# Tuning an antibody against a four-helix bundle protein

The target is a four-helix bundle protein from Flavobacteriaceae: MLTSGQIAQLNLWIEDTYGSPERLIQRLNELIYMLHYLEEEVFTQHEIQGAVETLKGLGRVLNWCGTEL

The starting design is an antibody Fv: VH: EVKLVESGGGLVAPGGSLKLSCAASGFTLSNSIMSWVRQTPEKRLEWVAYIIVGVNLTYYPDTVKGRFTISRDNAKNTLYLQMSSLKSEDTAIYYCIRLTGSARYWGQGTTLTVSS VL: DVLMTQTPLSLPVSLGDQASISCRSSQTLVSSFGFTFLEWYLQKPGQSPKLLIYRVSNRASGVPDRFSGSGSGTDFTLKISRVEAEDLGVYYCFQNQPYTWTFGGGTKLEIK

Backbone model:
Amino acid sequence: MLTSGQIAQLNLWIEDTYGSPERLIQRLNELIYMLHYLEEEVFTQHEIQGAVETLKGLGRVLNWCGTEL
Amino acid sequence: EVKLVESGGGLVAPGGSLKLSCAASGFTLSNSIMSWVRQTPEKRLEWVAYIIVGVNLTYYPDTVKGRFTISRDNAKNTLYLQMSSLKSEDTAIYYCIRLTGSARYWGQGTTLTVSS
Amino acid sequence: DVLMTQTPLSLPVSLGDQASISCRSSQTLVSSFGFTFLEWYLQKPGQSPKLLIYRVSNRASGVPDRFSGSGSGTDFTLKISRVEAEDLGVYYCFQNQPYTWTFGGGTKLEIK
Repeated sequence: MLTSGQIAQLNLWIEDTYGSPERLIQRLNELIYMLHYLEEEVFTQHEIQGAVETLKGLGRVLNWCGTEL
Repeated sequence: EVKLVESGGGLVAPGGSLKLSCAASGFTLSNSIMSWVRQTPEKRLEWVAYIIVGVNLTYYPDTVKGRFTISRDNAKNTLYLQMSSLKSEDTAIYYCIRLTGSARYWGQGTTLTVSS
Repeated sequence: DVLMTQTPLSLPVSLGDQASISCRSSQTLVSSFGFTFLEWYLQKPGQSPKLLIYRVSNRASGVPDRFSGSGSGTDFTLKISRVEAEDLGVYYCFQNQPYTWTFGGGTKLEIK
């Protein structure tokens, strides 16, 4: 469970670094896009899929929570 | 071994609708960026949609936004482009494309003609 | 939208000549992660376009080393060191940054 202090720090970090939760979601989607363009000989599709699912999960949580602000 | 075969093109009146299909083989759609690109009679290439299949994120240029929808059926390993409110400027050869880090796979294209 | 301006529109050459094609973008193509999403394609008559160069300077598999790409930021160049008959066709530059993708207008490489 996130504390009130952790929530306040997340809001400040999002605002200072990205300007809004929507901008952070856009950044996460850019990371997902770029993971499809990693050098093929270094990473397998399975390894990339694991990273994509983690970023997708974070983006879903941010989209759900950001609608109240 | 990767193969993309487009179908569903034809002649349509302005304002009409048409759905294009792209049958994929040699890979599974679920881990791909897939796209539709068209080539006009003047030989200009124009991107019209892409999808990041695994996360179902879709993107369109303003010229087709709201009129075209990219989608897929993973069980059939098939990509679609649903087009509506068609205009004469939509007349083109439509290519299905798979994009990877160092490779681009293009189908043979299917032709849409929008004419009165 | 990112505009891609390609010059020349037509490039007549003799076989064996060096050819140079320019592509300029209206804004930087360098992503926030340092990748530059600029590609070059060749379309021969009756065929689909084929990838020549990705990320500015990397040759796609099977592309001869007489093709080279260079540039940075907004200015990019494709060079062919010695034009062969199989190189004739229309060349396109392409930017594929996240969200929107844009092709250049094309350059027809043809025999004088």

The site covers two helical stretches, Gln26 to Tyr37 and Gln45 to Lys56, and the loop residues Leu38 to Glu41 between them. Target residues carry no prefix, while H: and L: mark the antibody's heavy and light chains, each numbered sequentially as shown.

All structures and outcomes here come from computation, not from an assay. Each candidate is made from the best design so far, called the parent, and compared with it.

## 1. H:Asn31Leu/L:Phe37Trp

These mutations lie in CDR-H1 and CDR-L1. The starting design cannot be placed reliably on the target, so the old contacts are unknown. When binding is evaluated, the pair is predicted to help, and this candidate becomes the parent.

H:Leu31 rests against Gln45 and Gln49, and L:Trp37 against Tyr33 and Tyr37. Added nonpolar surface probably helps seat the antibody, though neither mutation can be credited alone.

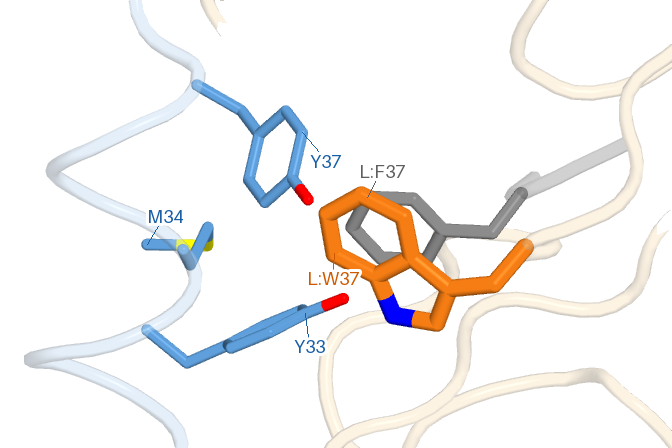
L:Phe37Trp near Tyr33, Met34 and Tyr37, with the old side chain gray, the new one orange and target residues blue. Here and below, any dashes link polar atoms that lie close in one sampled model; the discussion ignores those that don't recur across predictions.

## 2. H:Val55Leu/H:Thr100Arg/L:Pro98Met

In the parent, H:Val55 in CDR-H2 contacts Lys56, H:Thr100 in CDR-H3 grazes His36 and Tyr37, and L:Pro98 in CDR-L3 lies against Glu30 and Tyr33. In the variant, the predicted interaction is strengthened, and all three mutations carry forward.

H:Leu55 adds Asn29 and Ile32 to its contacts, and L:Met98 adds Asn29. H:Arg100 lies along Glu40 and hydrogen-bonds to the Leu38 backbone. Longer side chains seem to reach more of the target, and arginine plausibly suits the acidic loop.

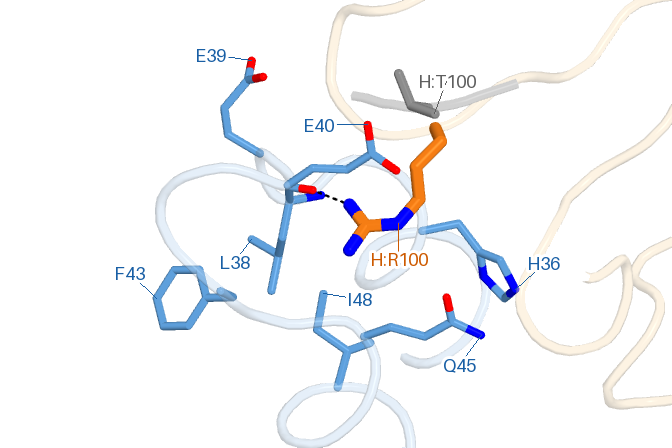
H:Thr100Arg near His36, Leu38, Glu39 and Glu40.

## 3. H:Thr28Ile/H:Ile52Asp/H:Leu55Arg

H:Thr28 hydrogen-bonds to Gln45, H:Ile52 touches Tyr33, and H:Leu55 sits against Asn29, Ile32 and Lys56. Our model estimates that these mutations greatly diminish binding, so the parent stays.

No reliable pose emerges. Two hydrophobic contact residues become charged, one of them positive beside Lys56, which may make this surface costly to bury.

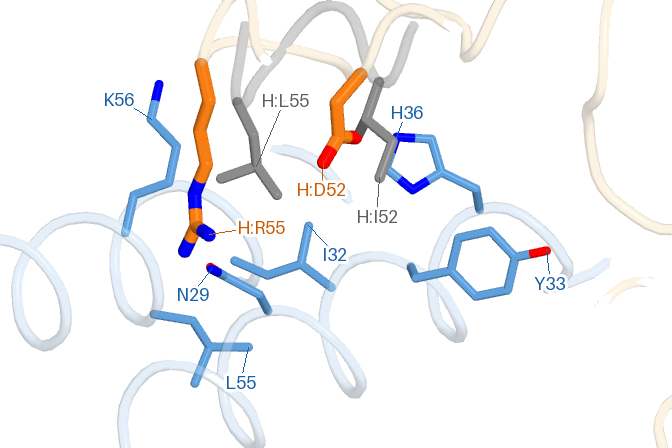
H:Leu55Arg/H:Ile52Asp laid onto the parent's pose, near Asn29, Ile32, Tyr33, His36 and Lys56.

## 4. H:Gly54Ser

H:Gly54 in CDR-H2 makes a backbone hydrogen bond to Lys56. Predicted affinity after the mutation stands far above the parent's, and this candidate takes its place.

Serine keeps that bond and adds one to His36. Elsewhere, L:Arg55 gains a salt bridge to Glu39, while H:Arg98 loses one to Glu40. The gain belongs to this single mutation, probably because its small hydroxyl gives the histidine a partner, and perhaps because serine steadies the loop.

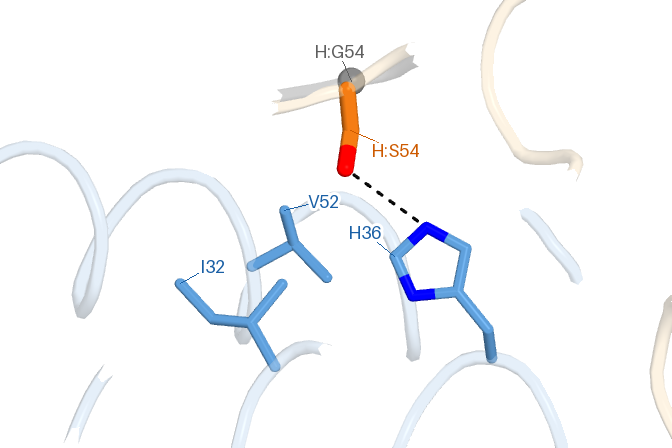
H:Gly54Ser near Ile32, His36 and Val52.

## 5. H:Arg100Gln/H:Arg104His

In this parent, H:Arg100 bonds to the Leu38 backbone and forms a salt bridge with Glu40, while H:Arg104 leans on Tyr37. Evaluated together, the mutations are predicted to hurt binding badly and are dropped.

H:Gln100 keeps the backbone bond but loses Glu40, and H:His104 still touches Tyr37. The backbone bond between H:Gly101 and His36 also disappears. Losing positive charge near the acidic loop is a likely cause.

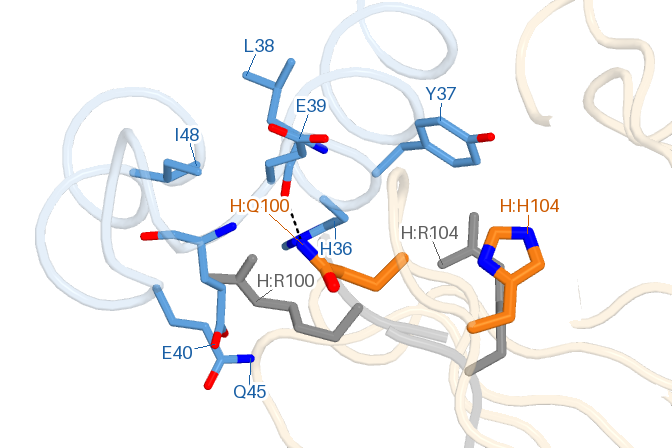
H:Arg100Gln/H:Arg104His near His36, Tyr37, Leu38 and Glu40.

## 6. H:Leu31Val/H:Ser32His

In CDR-H1, H:Leu31 contacts His36, Gln45 and Ile48, and H:Ser32 only brushes His36. The variant's modelled interaction is weakened, and the parent is kept.

H:Val31 trades His36 for Gln49, while H:His32 makes only glancing contacts. The shorter, branched valine may be unable to span the two helices as leucine does.

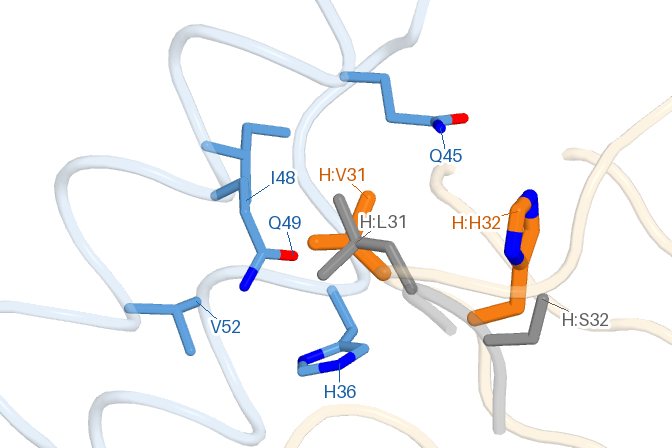
H:Leu31Val/H:Ser32His near His36, Gln45, Ile48 and Gln49.

## 7. H:Gly101Asp/L:Met98Arg

H:Gly101 bonds backbone to backbone with His36, and L:Met98 lies across Asn29, Glu30 and Tyr33. Our model estimates that the pair sharply diminishes binding, so neither mutation is kept.

The complex can no longer be modelled with confidence. Aspartate may crowd a close backbone approach near the acidic loop, and arginine may replace methionine's packing poorly despite the nearby Glu30.

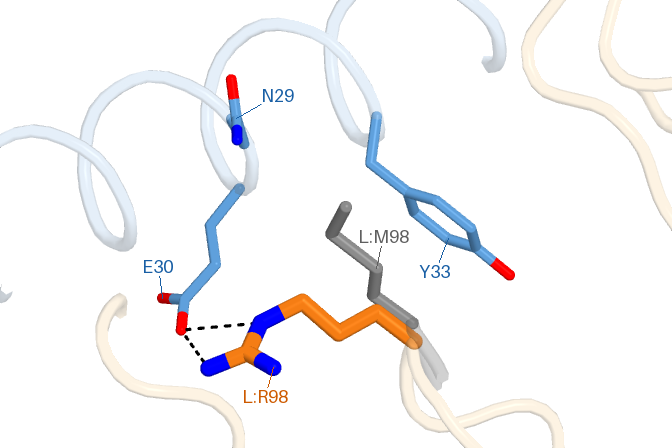
L:Met98Arg near Asn29, Glu30 and Tyr33.

## 8. H:Thr28Val

H:Thr28 in CDR-H1 has only a marginal contact with Gln45 in the current parent. Computed affinity after the mutation stands about level with that of the parent, which is retained.

Valine makes no lasting target contact. Swapping a hydroxyl for a methyl group seems to matter little at this edge of the interface.

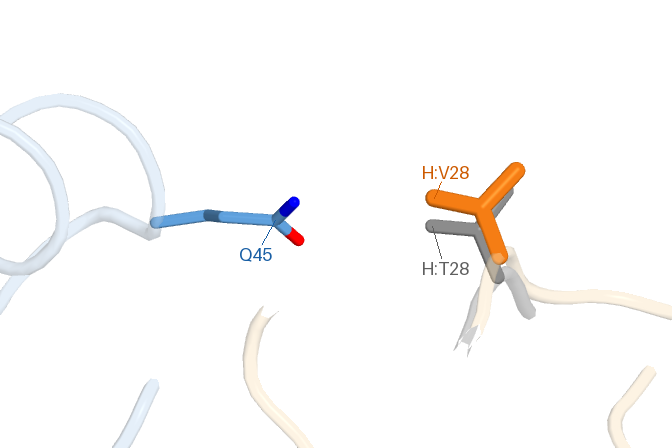
H:Thr28Val near Gln45.

## 9. H:Ser30Arg/H:Leu57Gly/L:Phe33Ile

H:Ser30 has no stable target contact and H:Leu57 skims Asn29, whereas L:Phe33 in CDR-L1 covers Arg27, Glu30, Leu31 and Met34. On evaluation, this set is predicted to hurt binding, and the parent stays.

H:Arg30 gains contact with Gln49 and a salt bridge to Glu53, but H:Gly57 holds nothing and L:Ile33 reaches only Leu31 and Met34. L:Tyr99 also loses its bond to Glu30. The lost aromatic coverage may outweigh a new charge pair at the rim.

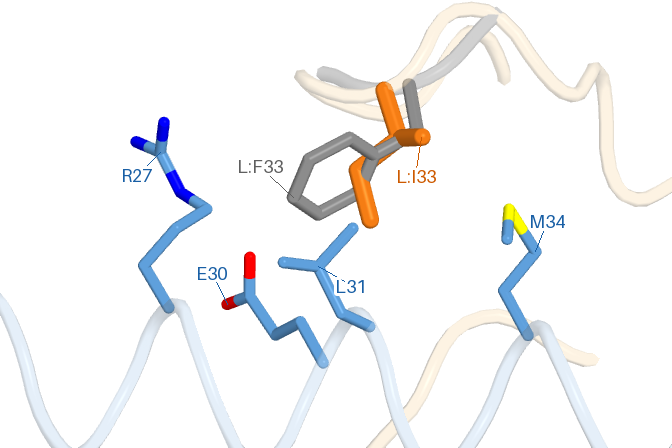
L:Phe33Ile near Arg27, Glu30, Leu31 and Met34.

## 10. H:Leu55Phe/L:Ser32Glu

H:Leu55 fits against Asn29, Ile32 and Lys56, and L:Ser32 hydrogen-bonds to Arg27. In this variant, the predicted interaction is greatly weakened, so it is set aside.

L:Glu32 forms salt bridges with Arg23 and Arg27. However, H:Phe55 exchanges Asn29 for Val52, H:Ser54 loses its bond to His36, and H:Ile52 leaves Tyr33 for His36. The bulky ring may displace CDR-H2, though the two mutations are not tested separately.

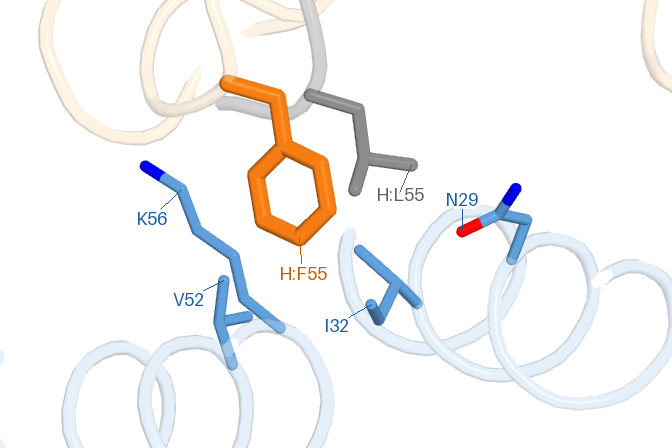
H:Leu55Phe near Asn29, Ile32, Val52 and Lys56.

## 11. L:Gln97Phe/L:Met98His

In CDR-L3, L:Gln97 just reaches Tyr33, while L:Met98 spans Asn29, Glu30 and Tyr33. Our model estimates that the mutations strongly diminish binding, and the parent remains.

L:Phe97 still only grazes Tyr33, and L:His98 keeps Tyr33 alone. A rigid, polar ring probably follows the helix surface less well than flexible methionine.

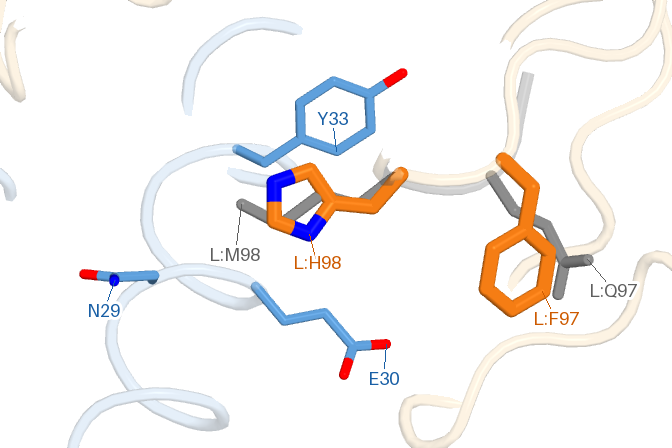
L:Gln97Phe/L:Met98His near Asn29, Glu30 and Tyr33.

## 12. H:Ile33Glu/L:Tyr99Arg

H:Ile33 nestles among Tyr33, His36 and Tyr37, and L:Tyr99 hydrogen-bonds to Glu30. Expected affinity after these mutations stands far below the parent's, and both are discarded.

There is no dependable pose to inspect. Burying a carboxylate among three rings is a plausible penalty, although the arginine may also contribute.

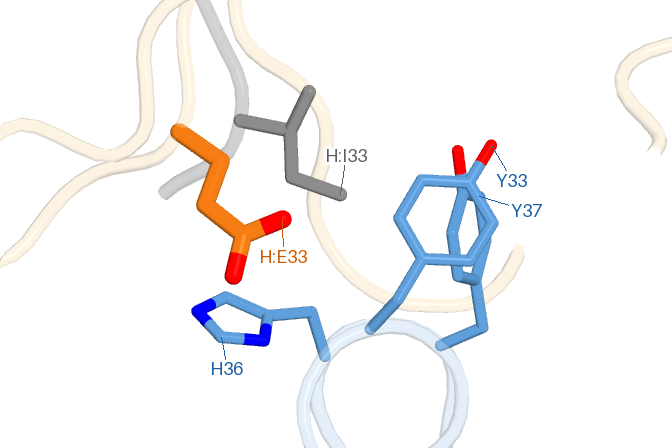
H:Ile33Glu laid onto the parent's pose, near Tyr33, His36 and Tyr37.

## 13. H:Arg100Asp

H:Arg100 engages both Glu40 and the Leu38 backbone. Evaluated alone, this charge reversal is predicted to hurt binding severely, so arginine stays.

Aspartate touches His36 and hydrogen-bonds to Gln45, but it gives up the Leu38 bond and puts a negative charge close to Glu40. Repulsion in place of a salt bridge likely explains the loss, in keeping with candidate 5.

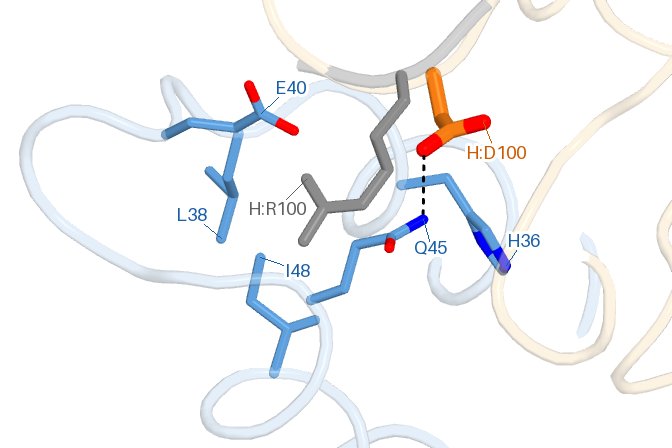
H:Arg100Asp near His36, Leu38, Glu40 and Gln45.

## 14. H:Gly101Asn/L:Ser32Gly

H:Gly101 pairs with the His36 backbone, and L:Ser32 bonds to Arg27. The variant's computed interaction is much weakened, leaving the parent in place.

H:Asn101 keeps the backbone pairing, and L:Gly32 bonds to Arg27 through its own backbone. L:Arg55 loses its salt bridge to Glu39, but CDR-H3 gains hydrogen bonds. These contacts do not readily explain so large a drop.

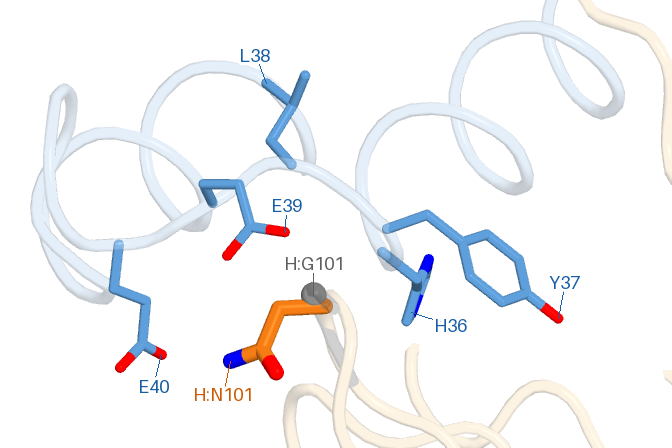
H:Gly101Asn near His36, Tyr37, Leu38 and Glu39.

## 15. L:Tyr54Phe/L:Trp101Phe

The framework residue L:Tyr54 hydrogen-bonds to Glu39, and L:Trp101 in CDR-L3 to Tyr33. Our model estimates that the pair diminishes binding, and it is not carried forward.

L:Phe54 merely brushes Glu39, as L:Phe101 does Tyr33 and Tyr37. The H:Ser54 bond to His36 and the L:Arg55 salt bridge also go. Phenylalanine has no side-chain hydrogen-bond donor, which suggests that a ring alone is insufficient at one or both positions.

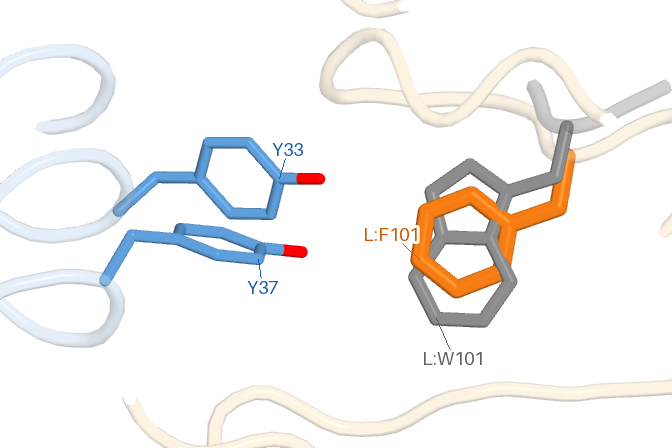
L:Trp101Phe near Tyr33 and Tyr37.

## 16. H:Arg100Thr/L:Met98Tyr

H:Arg100 holds Leu38 and Glu40, while L:Met98 rests on Asn29, Glu30 and Tyr33. Predicted affinity after the mutations stands below that of the parent, which is kept.

L:Tyr98 retains methionine's partners. H:Thr100 hydrogen-bonds to Glu40 but lacks the salt bridge and the Leu38 bond, and the neighbors H:Gly101 and L:Tyr99 lose their bonds to His36 and Glu30. Removing arginine is again a likely cost, though tyrosine's bulk may add to it.

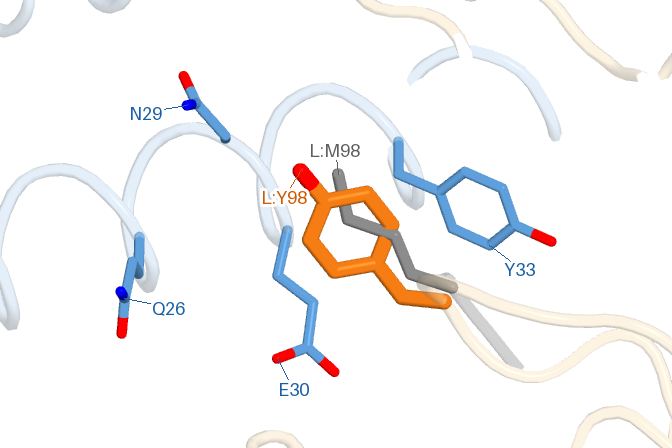
L:Met98Tyr near Gln26, Asn29, Glu30 and Tyr33.

## The resulting design

The best design is candidate 4, which carries H:Asn31Leu/H:Gly54Ser/H:Val55Leu/H:Thr100Arg/L:Phe37Trp/L:Pro98Met. It is predicted to bind far better than the start, and its interface is modelled with moderate confidence.

Its sequence is: VH: EVKLVESGGGLVAPGGSLKLSCAASGFTLSLSIMSWVRQTPEKRLEWVAYIIVSLNLTYYPDTVKGRFTISRDNAKNTLYLQMSSLKSEDTAIYYCIRLRGSARYWGQGTTLTVSS VL: DVLMTQTPLSLPVSLGDQASISCRSSQTLVSSFGFTWLEWYLQKPGQSPKLLIYRVSNRASGVPDRFSGSGSGTDFTLKISRVEAEDLGVYYCFQNQMYTWTFGGGTKLEIK

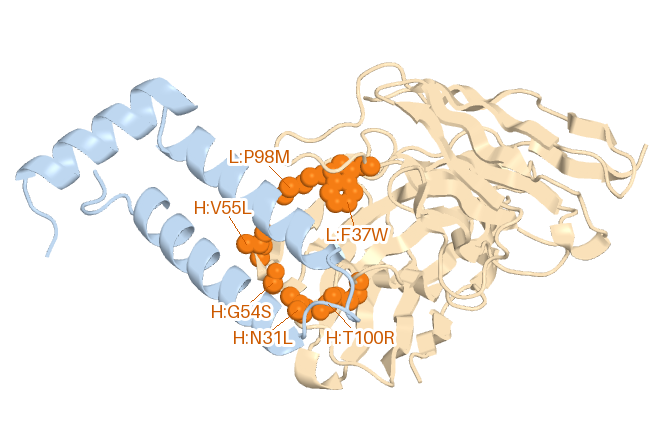
The whole final complex, with the target pale blue, the antibody pale orange and side chains that differ from the start as orange spheres.

## What this target wants from a binder

The predictions favor hydrophobic and aromatic cover over the helices. H:Ile33, H:Tyr50, H:Ile52 and L:Trp37 gather around Tyr33, while H:Leu99 and H:Arg104 help cover Tyr37, and L:Phe33 and L:Phe35 meet Met34. Leucine at H:31 and H:55 and methionine at L:98 appear to offer reach without excess bulk, though each was tested only alongside other mutations.

The clearest evidence, from single mutations, favors a small hydrogen-bonding serine at H:54 for His36, and arginine over aspartate at H:100 for Leu38 and Glu40. The favored design also pairs Glu39 with L:Tyr54 and L:Arg55, Glu30 with L:Tyr99, and Tyr33 with L:Trp101. It keeps glycine at H:101, where the two backbones meet.

The predictions argue against negative charge facing the acidic loop, charged residues in hydrophobic positions, larger rings at H:55 or L:98, and removing hydrogen-bond donors that have partners. New salt bridges at the rim do not rescue candidates that lose contacts elsewhere.